# Antibody Fv designs against an SMI1/KNR4 family protein

The target was an SMI1/KNR4 family protein from *Sandarakinorhabdus limnophila*, possibly a single domain of it.

Target sequence: MAESELESTEGRLETRLPAEYREAVLQFGLPRPTSALLEAIVDQELRLRDVSDFLSPSEIVSVTEDWRELVLPEQFVAFATDCMGNLFCFPKNSEASDELPVYYFNHDSGAVDKIASTSSQWIDEFCSVTPN

Starting Fv, with heavy chain (HC) and light chain (LC) each numbered sequentially: VH: EVKLHQSGAELVNPGASVKISCKAPGYLSILRLAEWVKQRPGHGLEWIGEIDRRDGETNYNEKFKDKATFTADTSSNTAYMQLSSLTSDDSAVYYCAKEFVSYWGQGTTVTVSS VL: DIELTQSPSSMYASLGERVTITCKASQDVKKLLNWFQQKPGKSPKTLIYHSNKLYDGVPSRFSGSGSGQDYSLIISSLEFEDMGIYYCLQIHNFPWTFGGGTKLELK

Structure prediction before any mutation:
């Protein structure tokens, strides 16, 4: 994955992705949804809500834009999903900061829950359970 | 209710091949794994295998490794399963589902004439 | 392959009754066990995922529990629309395997 792809996504959506998220994706790529990853998440009571699929830079654009045409509020940028298709989101931001919260959007109810106070906290939790 | 959309019913001769399509709606286009399941009356449900639509990697149930072939087209958000060398044992309803068998398609009935 | 044994294979129950269906795995499946309902002529519908999590849109009278090798699906108060066949599925190890099913009929 090239840094230019992330920059294109940020430009298209007029936002900055959190710095730790950008580093993790550039260094390690996008994790594959596996039963081992689900097992690690299910065994621990973490703020990960069964996350299974991380969006590529182009998918961040298309999923965010498609869901904004339906029910997703404009201030949210989708970056991952769970096995039910609910969205993990960062808020739109003009700054590269890891102090941004992480939100969970339920596509059936339209509910938005803050599940981590900072994006670095959520990312650190995820990295602690990744099987590789 | 949201469902994966599968191609229509097939009536085919023994020895032929059939290709079943499975298309996700646009907001599910990000889901990587497509799962395939066979159902025959009296034989329950059998997992055939899966394909990762992003990179084409596959996992087959060994029972079906010589019967089924998975492909995907990421630009159209569509997964395919080809069944080859059809026999009467292949007459069944075939389902696709998204990763971890979480969402199901409507099913495709394949009937192999005797 | 991991074998799932559902009990009972079929049952009759009355409206308003509490129904329990069990699924026993041949080895620990680490709560990676899903439950589905299938009505005649329809595709399966997911009810419970990961042992005890309720799928979106499924009525709250459905619940799941269990760990290790022993899992249960519970319908707290049976309704007419709950008739059908119920399956468990393990997603712990390949090949993924289904239980044999439990047919639920109105008494």
């Amino acid at each position: 994955m090239a840094e230019s792809e992330l920059e294109s996504t940020e430009g298209r959506l007029e936002t900055r992705l959190p710095a730790e998220y950008r580093e993790a994706v550039l260094q390690f790529g996008l994790p594959r949804p596996t039963s081992a990853l689900l097992e690690a998440i299910v065994d621990q009571e973490l703020r990960l809500r069964d996350v299974s699929d991380f969006l590529s830079p182009s998918e961040i654009v298309s999923v965010t834009e498609d869901w904004r045409e339906l029910v997703l509020p404009e201030q949210f940028v989708a970056f991952a999903t769970d096995c039910m298709g609910n969205l993990f989101c960062f808020p739109k931001n003009s700054e590269a900061s890891d102090e941004l919260p992480v939100y969970y959007f339920n596509h059936d109810s339209g509910a938005v829950d803050k599940i981590a106070s900072t994006s670095s906290q959520w990312i650190d939790e995820f990295c602690s359970v990744t099987p590789n | 209710e949201v469902k994966l959309h599968q191609s229509g019913a097939e009536l085919v001769n023994p020895g032929a091949s059939v290709k079943i399509s499975c298309k996700a709606p646009g907001y599910l286009s990000i889901l990587r794994l497509a799962e395939w399941v066979k159902q025959r009356p009296g034989h329950g449900l059998e997992w055939i295998g899966e394909i990762d639509r992003r990179d084409g990697e596959t996992n087959y149930n060994e029972k079906f490794k010589d019967k089924a072939t998975f492909t995907a087209d990421t630009s159209s958000n569509t997964a395919y399963m080809q069944l080859s060398s059809l026999t009467s044992d292949d007459s069944a309803v075939y389902y696709c589902a998204k990763e971890f068998v979480s969402y199901w398609g409507q099913g495709t009935t394949v009937t192999v004439s005797s | 392959d991991i074998e799932l044994t559902q009990s009972p294979s079929s049952m009759y129950a009355s409206l308003g009754e509490r129904v329990t269906i069990t699924c026993k795995a041949s080895q620990d499946v680490k709560k990676l066990l899903n439950w589905f309902q299938q009505k005649p002529g329809k595709s399966p519908k997911t009810l419970i995922y990961h042992s005890n999590k309720l799928y979106d849109g499924v009525p709250s009278r459905f619940s799941g529990s269990g760990s290790g090798q022993d899992y249960s699906l519970i319908i707290s108060s049976l309704e007419f629309e709950d008739m059908g066949i119920y399956y468990c599925l393990q997603i712990h190890n390949f090949p993924w395997t289904f239980g044999g099913g439990t047919k639920l009929e109105l008494k």

All structures and binding outcomes here were computed, and none was measured.

## HC Arg32 to Asp

The predicted affinity conferred by HC Arg32 to Asp trailed that of the reference, which was the starting design. This CDR-H1 arginine had hydrogen-bonded to the backbone of target Pro31 and rested against target Pro33 and Asp53. No reliable complex emerged with aspartate. Although the replacement removed a positive charge near the target's own Arg32, it probably sacrificed reach and brought an acid close to target Asp53.

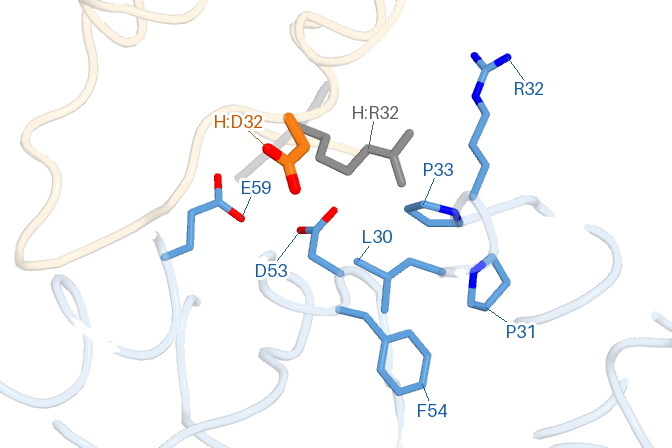
HC Arg32 to Asp near target Pro31, Arg32, Pro33 and Asp53, with the old side chain gray, the new one orange and target residues blue. These views use one predicted model apiece and draw its polar contacts as dashes; the text goes by what most predictions agree on, which may be fewer bonds.

## HC Ser102 to Ala, LC Lys53 to Gln and LC Tyr55 to Leu

The combined effect of these replacements was predicted to be unfavorable for binding. HC Ser102, in CDR-H3, had hydrogen-bonded to the backbone of target Cys83. In CDR-L2, LC Lys53 had formed a salt bridge with target Asp50, and LC Tyr55 had lain against target Met84. Removing a hydroxyl, a charge and a ring together left no dependable pose, and the loss could not be assigned to any one change.

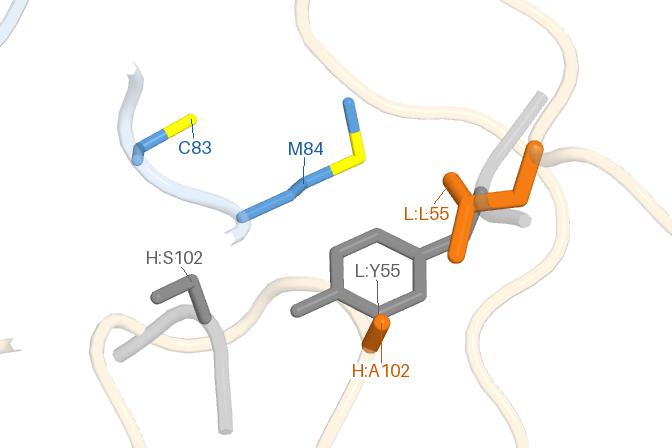
LC Tyr55 to Leu and HC Ser102 to Ala, with target Cys83 and Met84.

## HC Phe100 to Gly

The HC Phe100 to Gly design was dropped, as it was expected to bind worse. The CDR-H3 ring had sat against target Pro33, Thr34 and Leu38, and without it the binder could not be placed with confidence. Glycine presumably left this largely nonpolar patch uncovered and may also have loosened the loop.

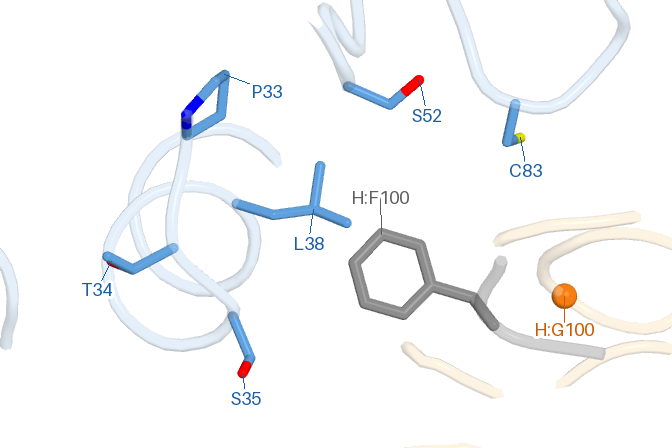
HC Phe100 to Gly, with target Pro33, Thr34 and Leu38.

## HC Ile30 to Tyr

Introduced into the reference, HC Ile30 to Tyr produced a predicted gain in binding and was carried forward. The CDR-H1 isoleucine had touched target Leu55, Glu59 and Val63. Tyrosine kept only Val63, while HC Arg53 gained a salt bridge with target Glu59. The benefit may have come from the broad ring against the target helix, or indirectly from the new charge pair.

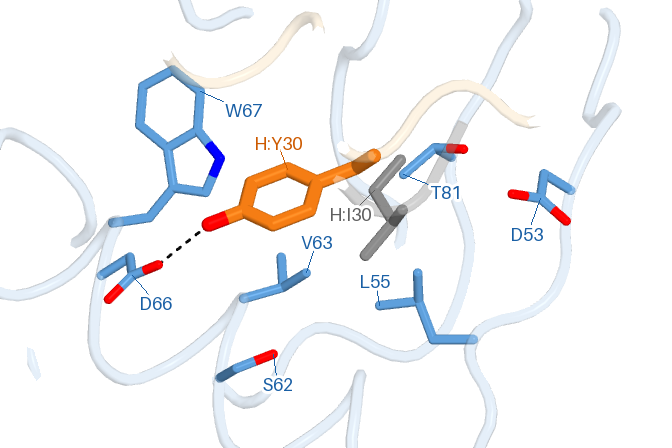
HC Ile30 to Tyr, with target Leu55, Val63 and Trp67.

## HC Glu99 to Gln

With HC Glu99 to Gln, modelled affinity exceeded that of the reference, and this design took its place. The CDR-H3 glutamate had hydrogen-bonded to target Ser52 and touched target Cys83. Glutamine preserved the hydrogen bond, and HC Tyr103 gained one to target His107. In the starting complex the glutamate had lain close to target Asp53, so the neutral amide probably relieved repulsion while keeping the useful polar contact.

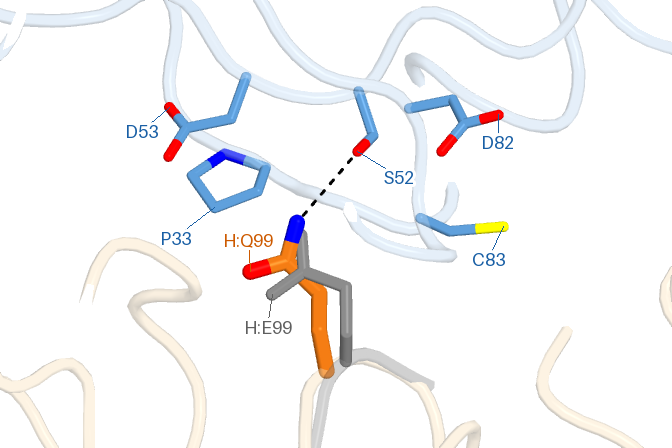
HC Glu99 to Gln, with target Ser52, Asp53 and Cys83.

## LC Lys31 to Tyr

The computed effect of LC Lys31 to Tyr was unfavorable for binding. Both side chains at this CDR-L1 position leaned on target Val42, so the contacts did not explain the loss. Lysine may simply have been better suited to a target helix rich in acidic residues.

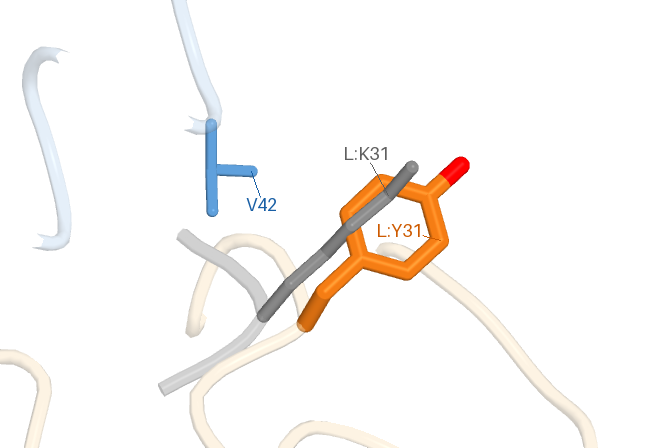
LC Lys31 to Tyr, with target Val42.

## HC Tyr30 to Asn

The HC Tyr30 to Asn design was set aside as a weaker predicted binder. In the reference as now modelled, tyrosine reached target Val63, Thr81, Gly85 and Leu87 and hydrogen-bonded to the Gly85 backbone. Asparagine touched only target Leu55 and Val63, and added packing between HC Asp52 and target Arg32 did not compensate. Since tyrosine had also outperformed isoleucine, the site appeared to prefer a large aromatic side chain.

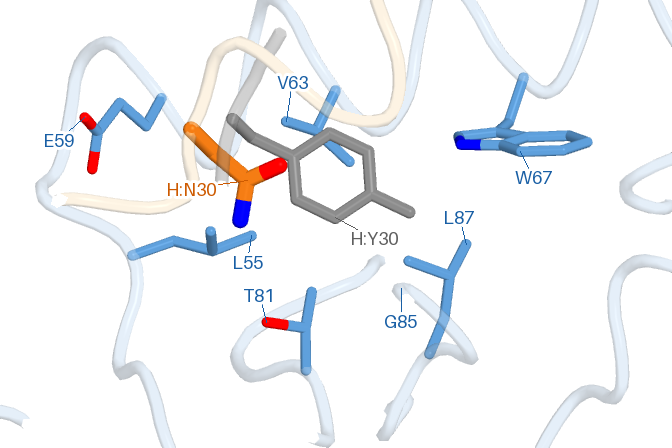
HC Tyr30 to Asn, with target Leu55, Val63, Thr81, Gly85 and Leu87.

## HC Ser102 to Asp

Placed in the reference, HC Ser102 to Asp produced a large loss in predicted binding. Serine had hydrogen-bonded to the target Cys83 backbone and nestled against target Met84, whereas aspartate merely grazed target His107. The pose shifted, with new hydrogen bonds from the HC Tyr27 backbone to target Trp67 and from LC Tyr55 to target Asp108. A carboxylate was probably hard to bury against a loop flanked by acidic residues.

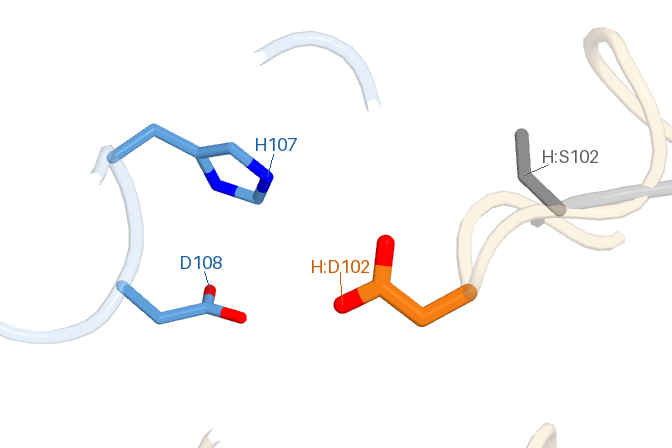
HC Ser102 to Asp, with target His107 and Asp108 and the old binder superimposed on the new pose.

## HC Phe100 to Met

The affinity predicted for HC Phe100 to Met fell short of the reference. Phenylalanine had packed against target Leu38 and Cys83, but methionine made no lasting contact, and HC Asp55 lost its salt bridge with target Arg32. A flexible hydrophobic chain seemed a poor substitute for a flat, rigid ring.

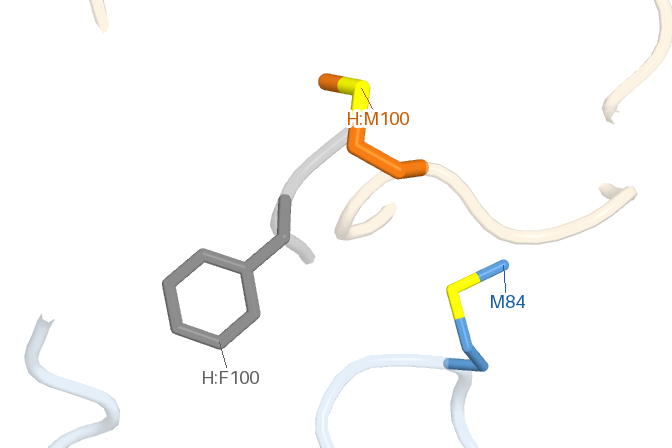
HC Phe100 to Met, with target Met84 and the old binder superimposed on the new pose.

## HC Phe100 to Val

The modelled effect of HC Phe100 to Val on binding was unfavorable. Valine, probably too short, kept neither of the ring's contacts with target Leu38 and Cys83, and LC Leu32 also came away from Leu38. New contacts elsewhere, including a salt bridge between LC Lys31 and target Glu45, did not make up the difference.

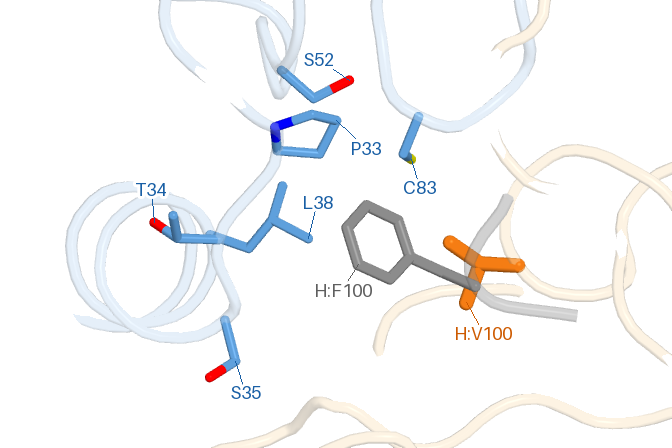
HC Phe100 to Val, with target Pro33, Leu38 and Cys83.

## LC Tyr49 to Gly, LC Asp56 to Asn and LC Trp96 to Tyr

This design was predicted to bind far better, and all three replacements entered the reference. The framework residue LC Tyr49 had covered target Cys83 and Met84, while glycine made no steady contact. LC Asp56, in CDR-L2, had hydrogen-bonded to target Asn106 but sat near the like charge of target Asp108. Asparagine kept that bond, added one to target Asn86 and packed against target Met84 and Asp108. In CDR-L3, LC Trp96 had only brushed target Ser35, whereas tyrosine hydrogen-bonded to it.

The LC Ile91 backbone also bonded to target Ser35, HC Tyr27 reached target His107, and HC Ser102 packed against target Cys83. Meanwhile HC Tyr30 lost target Gly85 and Leu87, and HC Tyr103 lost its bond to His107. Relief of repulsion, new hydrogen bonds and room to settle were all plausible contributors, but no replacement was tested alone.

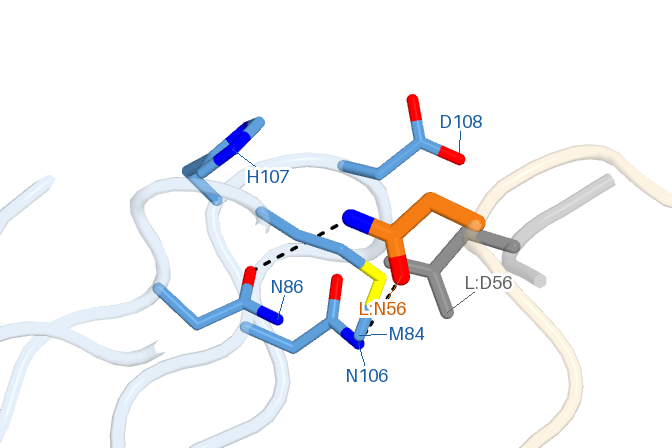
LC Asp56 to Asn, with target Met84, Asn86, Asn106 and Asp108.

## HC Leu33 to Trp, HC Phe100 to Trp and HC Tyr103 to Phe

Together, these replacements produced essentially no net change in predicted binding, and the reference was retained. In CDR-H1, HC Trp33 exchanged leucine's packing on target Pro33 for a hydrogen bond to its backbone. HC Trp100 kept the phenylalanine's contacts and added target Ser35. HC Phe103, in CDR-H3, stayed against target Met84 but lost tyrosine's bond to that backbone.

Elsewhere, LC His50 gained a hydrogen bond to target Asp50, while HC Ser102 left target Cys83 and LC Tyr96 lost its bond to Ser35. Gains and losses may have cancelled, and the larger ring at HC 100 appeared tolerable in this combination.

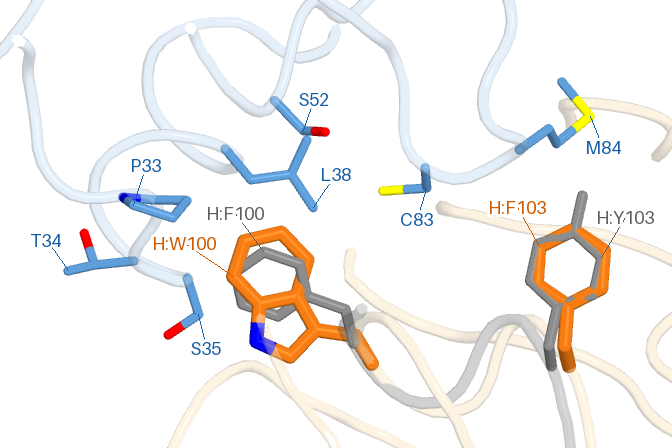
HC Phe100 to Trp and HC Tyr103 to Phe, with target Pro33, Ser35, Leu38 and Met84.

## HC Phe100 to Val in the updated reference

The computed affinity conferred by HC Phe100 to Val trailed far behind that of the reference. The ring had spanned target Pro33, Thr34, Leu38 and Cys83, and valine yielded no trustworthy pose. The revised light chain evidently did not remove the need for a large side chain here.

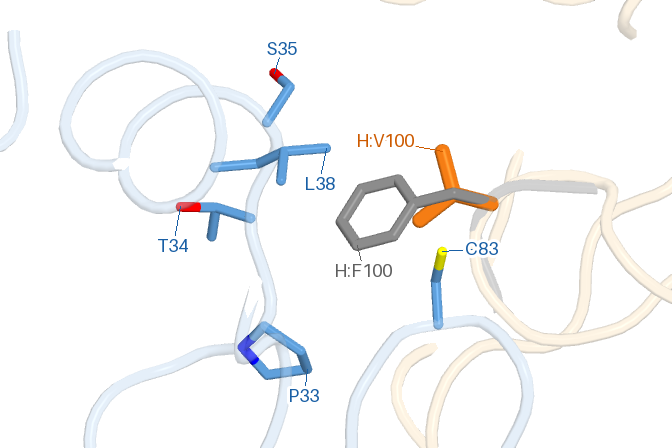
HC Phe100 to Val, with target Pro33, Thr34, Leu38 and Cys83.

## HC Ser102 to Met

The predicted effect of HC Ser102 to Met was unfavorable for binding. Serine had fitted against target Cys83, which methionine scarcely touched despite its length. Taken with the aspartate result, this suggested a tight site suited to a small, uncharged residue.

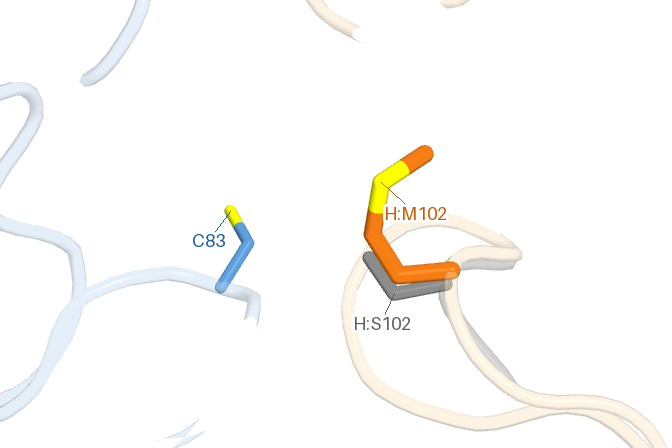
HC Ser102 to Met, with target Cys83.

## The final design and the target's preferences

The best design carried HC Ile30 to Tyr, HC Glu99 to Gln, LC Tyr49 to Gly, LC Asp56 to Asn and LC Trp96 to Tyr. It had a confidently modelled interface and was predicted to bind far better than the starting Fv.

Final sequence: VH: EVKLHQSGAELVNPGASVKISCKAPGYLSYLRLAEWVKQRPGHGLEWIGEIDRRDGETNYNEKFKDKATFTADTSSNTAYMQLSSLTSDDSAVYYCAKQFVSYWGQGTTVTVSS VL: DIELTQSPSSMYASLGERVTITCKASQDVKKLLNWFQQKPGKSPKTLIGHSNKLYNGVPSRFSGSGSGQDYSLIISSLEFEDMGIYYCLQIHNFPYTFGGGTKLELK

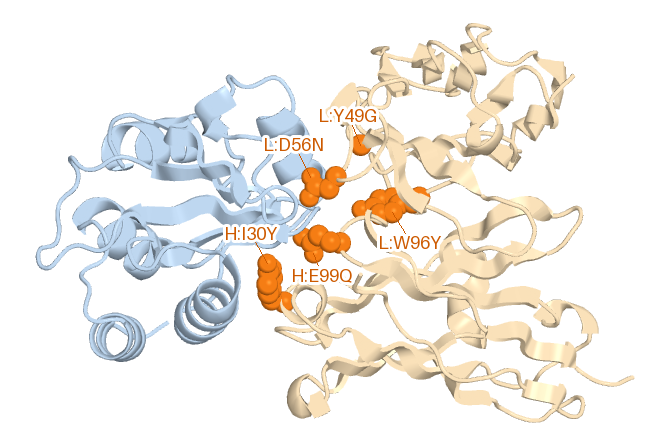
The final complex, with the target pale blue, the binder pale orange and side chains that differ from the start as orange spheres.

The predictions favored an aromatic ring at HC 100, covering target Pro33, Thr34, Leu38 and Cys83, and tyrosine at HC 30 against target Val63. They preferred a small serine at HC 102 beside target Cys83, arginine at HC 32 by target Asp53, and lysine over tyrosine at LC 31.

Near target acids, neutral amides fared well: glutamine at HC 99 and asparagine at LC 56, the latter supported only together with LC Gly49 and LC Tyr96. Complementary charges also lined the final interface, with HC Asp52, Asp55 and Glu57 around target Arg32, HC Arg53 and Arg54 at target Glu59, and LC Lys53 at target Asp50, though none was tested individually.

The predictions argued against small or flexible nonaromatic residues at HC 100, a long or acidic side chain at HC 102, and carboxylates facing target Asp53 or, less certainly, Asp108.